# Designing a minibinder for pyridoxal 5'-phosphate synthase

The target is a protein from Actinomycetota annotated as pyridoxal 5'-phosphate synthase.

Target sequence: MPRTATADKVDRDELLEFLRSRHRAVLTTFRADGSPQMFPVTCGLDAEGNIVVSTYPQRAKSHNARRDPRVSVCVLSDDWDGPYVQVDGRAEVLDMPEALDGLVEYYRGIAGEHPDWNEYREAMARQNKSLIRIRIERWGPVATGGFPPA

Its site combines strand residues such as Pro40 and Thr42, a helical patch around Tyr107 and Ile110, and charged side chains including Lys61, Glu119 and Arg126.

Our first lead is an 89-residue minibinder: GDEEIVELMNKLAAYVDKNGPDVVSEPLLIAAGGLQRLSNRSKDKKIQKRFDEILLAMNIENEEIIPKMLSMPPAEARKKAKEALKKLQ

Every structure here, and every gain, loss or lack of change, is a computed estimate rather than a measurement. Mutations always belong to the binder, and each mutant is built from and compared with the current lead.

## N40A, E61L, E63Q

Problem: What happens with N40A in helix 2 and the loop mutations E61L and E63Q?

Solution: The mutant is expected to be a much weaker binder, and cannot be placed reliably. Neutral side chains cannot keep the glutamates' salt bridges to target Arg59 and Lys61, nor can alanine keep the hydrogen bond to target Arg126.

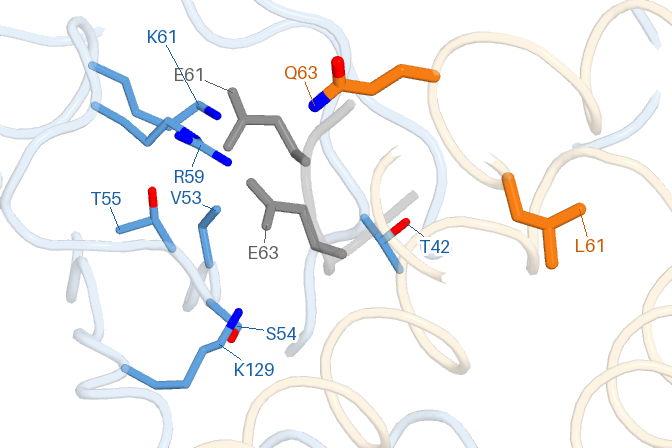
E61L and E63Q near target Thr42, Arg59 and Lys61, with old side chains gray, new ones orange and the target blue. In every panel, a dashed line is a polar contact in that particular model; the text goes by what most predictions agree on, which may be fewer bonds.

## R41N, D52Y, E64Q

Problem: How do R41N, D52Y and E64Q, in helices 2, 3 and 4, fare?

Solution: They are predicted to impair binding severely, leaving the pose uncertain. Binder Arg41 and Glu64 only graze the target, so suspicion falls on replacing Asp52, which pairs with target Arg126, with a bulky ring.

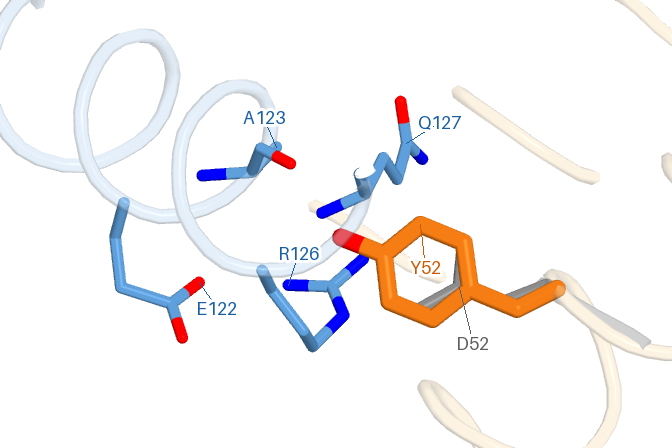
D52Y beside target Arg126 and Gln127.

## D52S, I60L, E61Q

Problem: What about D52S with the loop mutations I60L and E61Q?

Solution: This is a far poorer predicted binder, with no dependable placement. Binder Ile60 contributes little contact, but the other mutations remove charges facing target Arg126, Arg59 and Lys61.

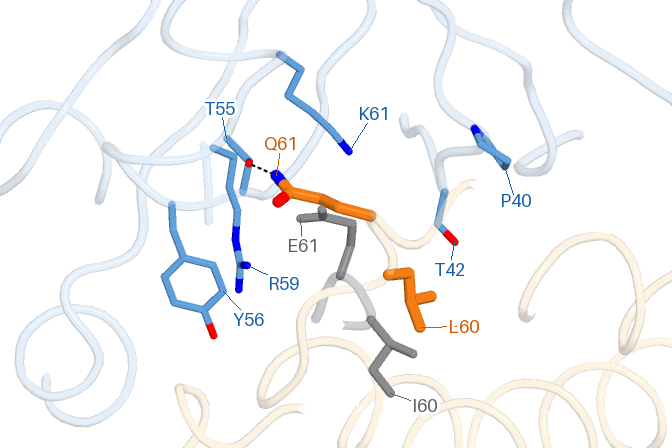
I60L and E61Q near target Arg59 and Lys61.

## L56V, E63K, E64S

Problem: How does the lead respond to L56V in helix 3, with E63K and E64S?

Solution: We expect a weaker binder. Binder Glu63 has a salt bridge to target Lys61 and a backbone hydrogen bond to Thr42; lysine, with the opposite charge, merely brushes target Arg59. The new valine and serine make no lasting contact.

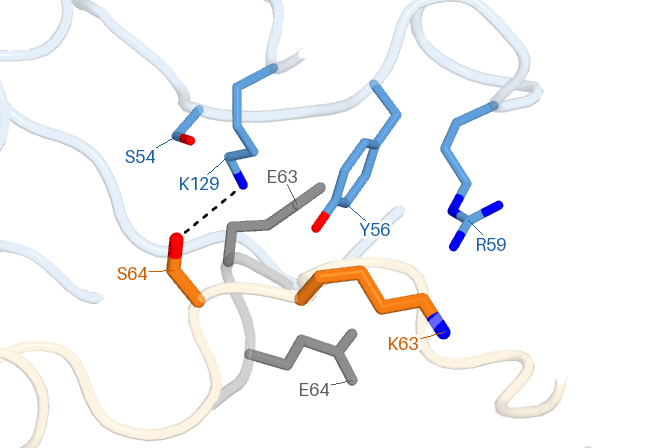
E63K and E64S near target Ser54, Arg59 and Lys129.

## N62S, E63D, S71I

Problem: What do the loop mutations N62S, E63D and S71I do?

Solution: Predicted binding is greatly impaired, and no clear pose emerges. Shorter side chains may fall short of target Tyr56 and Lys61, while isoleucine lacks the hydroxyl that binder Ser71 offers target Tyr107.

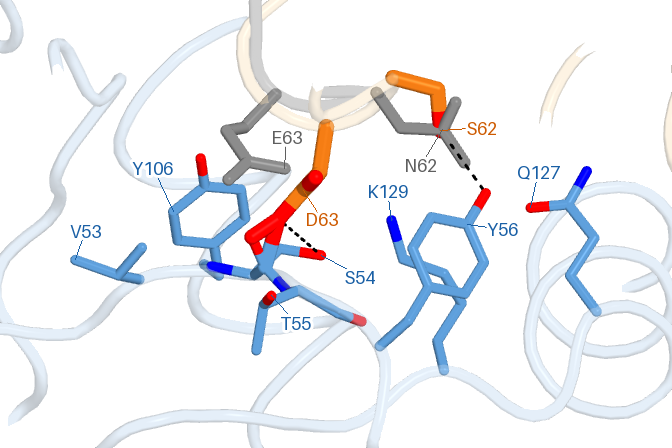
N62S and E63D near target Ser54, Tyr56 and Lys129.

## R37W, R41L, L56R

Problem: And R37W and R41L in helix 2, together with L56R?

Solution: A much weaker binder is expected, its position unresolved. Tryptophan cannot replace binder Arg37's salt bridge to target Glu119, a plausible cause since the other positions hardly meet the target.

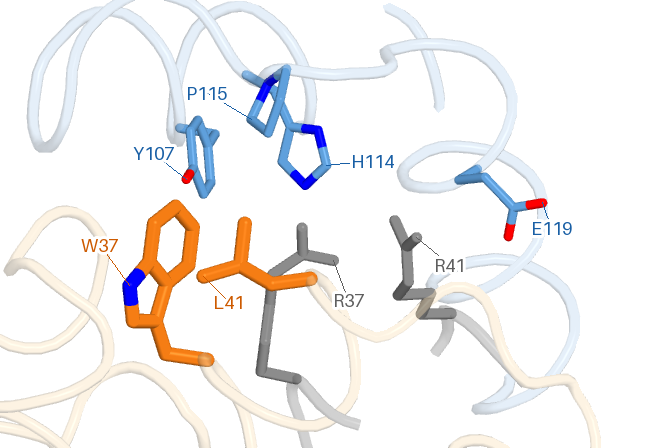
R37W and R41L near target His114 and Glu119.

## Q48K, L56Y, L70V

Problem: What follows from Q48K and L56Y in helix 3, plus L70V in helix 4?

Solution: The mutant is a much poorer predicted binder and lacks a trustworthy pose. Binder Gln48 rests against target Arg126, which may repel lysine, and valine has less reach than Leu70 toward target Tyr107.

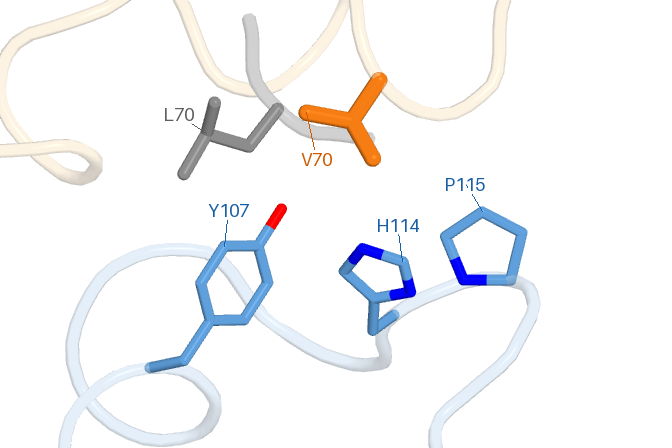
L70V beside target Tyr107, His114 and Pro115.

## R41H, N62Q, E63Q

Problem: How does R41H fare alongside N62Q and E63Q?

Solution: The combination is predicted to impair binding sharply, and its docking is unclear. Lengthening binder Asn62 may spoil its hydrogen bond to target Tyr56, and Gln63 has no charge for target Lys61.

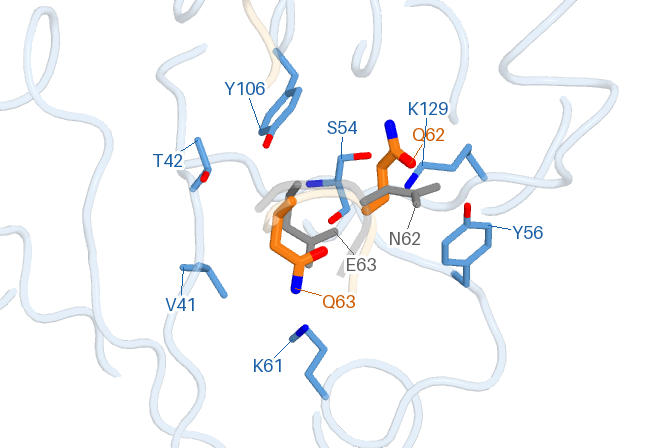
N62Q and E63Q near target Thr42, Tyr56 and Lys61.

## D52N, K68E, L70V

Problem: What if D52N joins K68E and L70V in helix 4?

Solution: We expect a far weaker binder, with no reliable pose. The mutations remove the charge facing target Arg126 and alter the side chains against target Ala111 and Tyr107; we cannot apportion the blame.

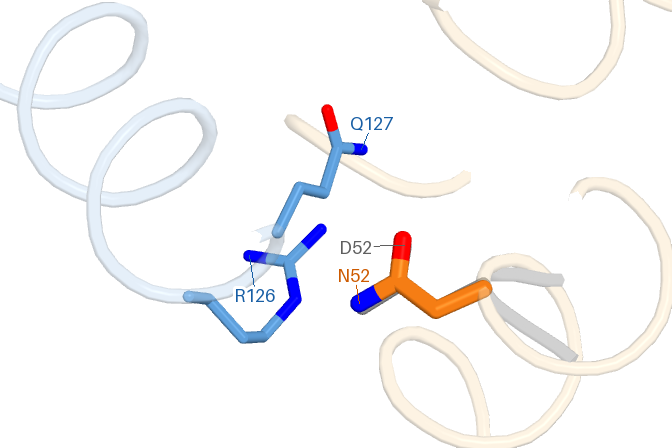
D52N beside target Arg126 and Gln127.

## Q48H, L56A, P67L

Problem: What comes of Q48H and L56A, with P67L in helix 4?

Solution: The mutant is expected to be a stronger binder and becomes the current lead. Binder Pro67 lies against target Ile110; leucine also nestles against Tyr106 and Tyr107, keeping the backbone hydrogen bond to Tyr107. Fuller coverage of this hydrophobic patch probably helps, though no mutation is tested alone.

Binder His48 still leans on target Arg126, and Ala56 makes no steady contact. Binder Glu61 trades target Arg59 for Pro40, while Glu63 gains a hydrogen bond to target Tyr106.

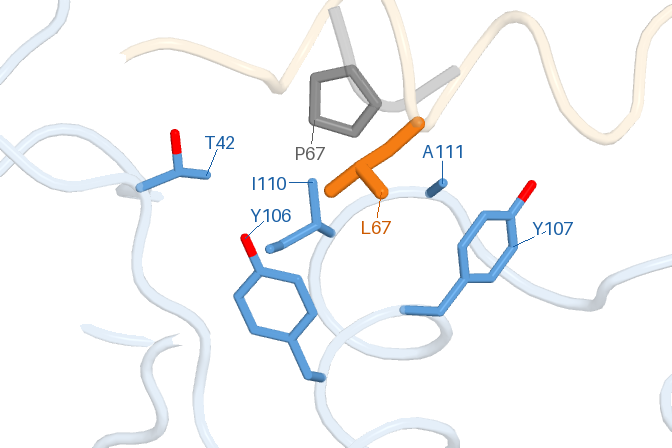
P67L among target Tyr106, Tyr107 and Ile110.

## D52N, E53K, E64Y

Problem: What do D52N and E53K in helix 3, plus E64Y, do to this lead?

Solution: They are predicted to improve binding, and we carry all three forward. In the previous lead, binder Glu64 sits against target His23 and Ile110, near the like-charged Asp78. Tyrosine plausibly relieves that repulsion, lying against target Thr42 and Ile110 with a backbone hydrogen bond to Thr42.

Binder Asn52 exchanges aspartate's salt bridge for a hydrogen bond to target Arg126's backbone, so charge here is not essential. Position 53 stays out of contact, while binder Gln36 and Asn40 gain hydrogen bonds to target Gln127.

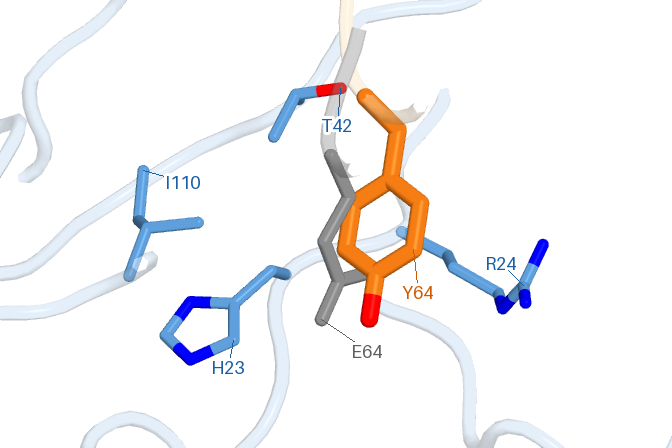
E64Y near target His23, Thr42 and Ile110.

## E61D, E63W, L67Q

Problem: How do E61D, E63W and L67Q compare with the current lead?

Solution: They give a far poorer predicted binder that cannot be positioned with confidence. Binder Glu63 now engages target Ser54 and Lys129, and tryptophan cannot keep that salt bridge. Aspartate shortens the reach to target Lys61, and polar glutamine probably suits the hydrophobic patch poorly.

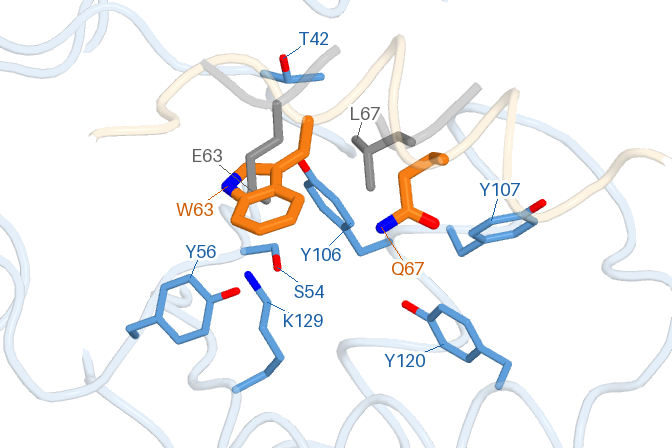
E63W and L67Q near target Tyr106, Tyr107 and Lys129.

## N52T, E61I, N62E

Problem: What about N52T, E61I and N62E?

Solution: Binding is predicted to suffer greatly, and the pose is indeterminate. Isoleucine cannot pair with target Lys61. The other mutations remove amides that hydrogen-bond to target Thr42 and the backbone of Arg126.

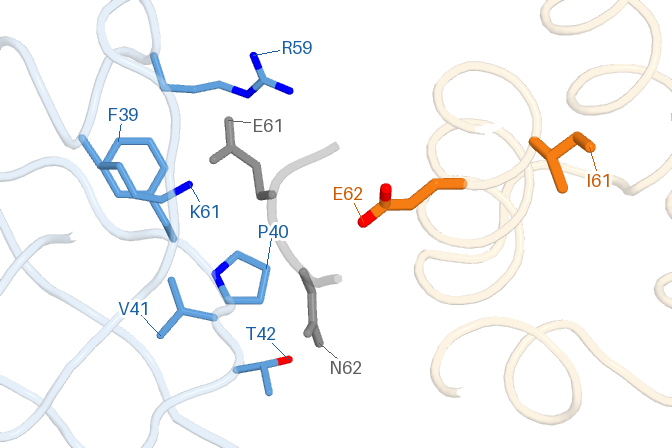
E61I and N62E near target Pro40, Thr42 and Lys61.

## Q36K, Y64F, L67W

Problem: What results from Q36K in helix 2, with Y64F and L67W?

Solution: This mutant is expected to be a much weaker binder, without a settled pose. Tryptophan may overfill the space that leucine occupies. However, the mutant also loses binder Tyr64's hydroxyl and changes a partner of target Gln127.

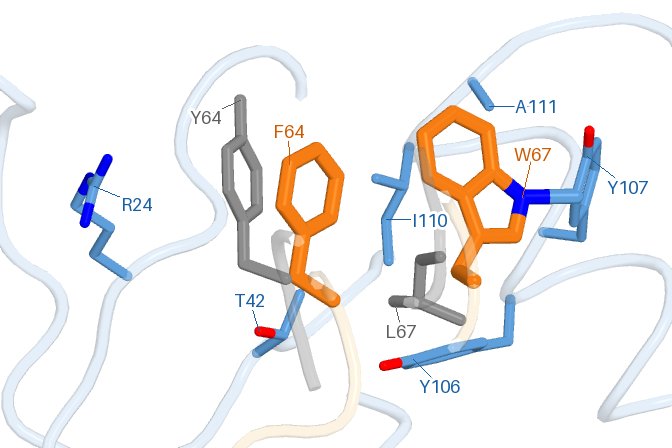
Y64F and L67W near target Thr42, Tyr107 and Ile110.

## R41K, M58A, E63D

Problem: How does R41K fare with the loop mutations M58A and E63D?

Solution: It makes a much poorer predicted binder whose placement is doubtful. Aspartate keeps the charge but may not reach target Ser54 and Lys129. Binder Met58 meets target Arg59 through a backbone hydrogen bond, so any cost of alanine may be indirect.

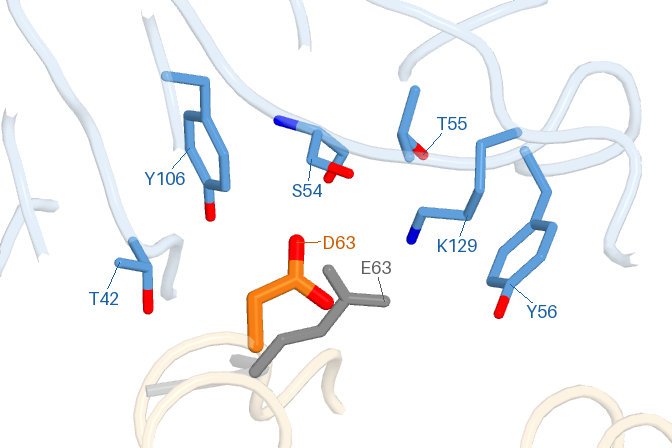
E63D near target Ser54 and Lys129.

## R41S, E63M, K68E

Problem: And R41S, E63M and K68E?

Solution: These are predicted to impair binding heavily, with no credible pose. Methionine offers length but no charge to target Lys129. Glutamate cannot donate the hydrogen bond that binder Lys68 makes to target Ile110's backbone.

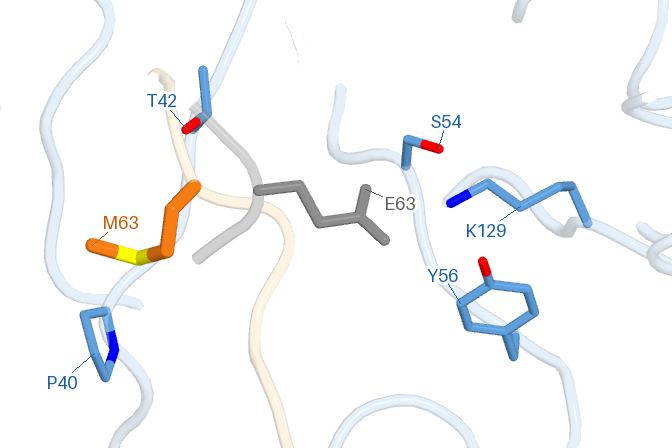
E63M near target Ser54 and Lys129.

## R41Q, N59D, E61Q

Problem: What happens with R41Q and the loop mutations N59D and E61Q?

Solution: We expect a far weaker binder. Binder Gln61 reduces the salt bridge with target Lys61 to a hydrogen bond and leaves Phe39, while positions 41 and 59 remain marginal. Binder Asn62, Leu67 and Ser71 also lose some packing, suggesting a wider shift, although Glu63 gains hydrogen bonds to target Thr42 and Tyr106.

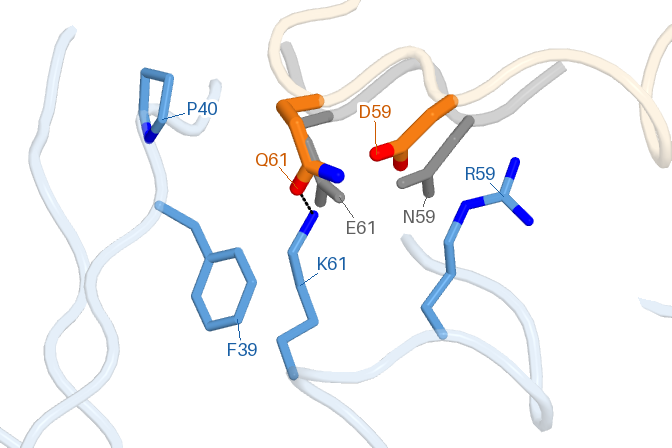
N59D and E61Q near target Phe39, Arg59 and Lys61.

## The final design

The best design carries Q48H, D52N, E53K, L56A, E64Y and P67L. It is a far better predicted binder than the start, with a confidently modelled interface.

Final sequence: GDEEIVELMNKLAAYVDKNGPDVVSEPLLIAAGGLQRLSNRSKDKKIHKRFNKILAAMNIENEYIILKMLSMPPAEARKKAKEALKKLQ

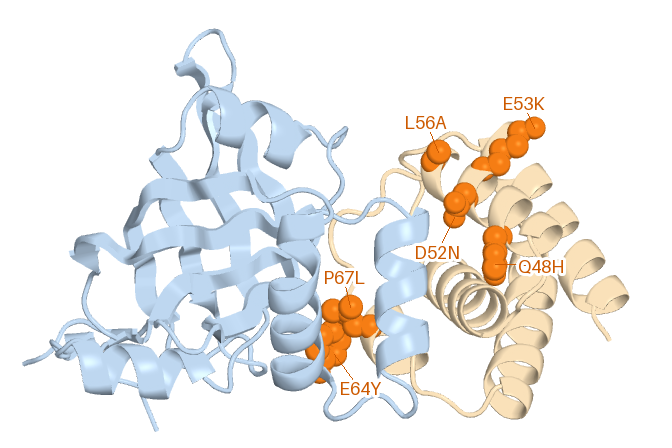
The final complex, with the target pale blue, the binder pale orange and mutated side chains as orange spheres.

## What this target wants

Because mutations come in groups, single-position preferences remain inferences. The predictions favor hydrophobic coverage of target Thr42, Tyr106, Tyr107 and Ile110 by binder Tyr64, Leu67 and Leu70, flanked by hydrogen bonds from Lys68 and Ser71.

They also favor glutamates at binder positions 61 and 63, facing target Lys61 and Lys129, with Asn62 between them; every mutant altering this trio is a poorer predicted binder. Binder Arg37 supplies positive charge for target Glu119, while polar Gln36, Asn40, His48 and Asn52 meet target Arg126 and Gln127.

The predictions argue against shortening or neutralizing the loop glutamates, placing an acid near target Asp78, or making binder position 67 polar or very bulky.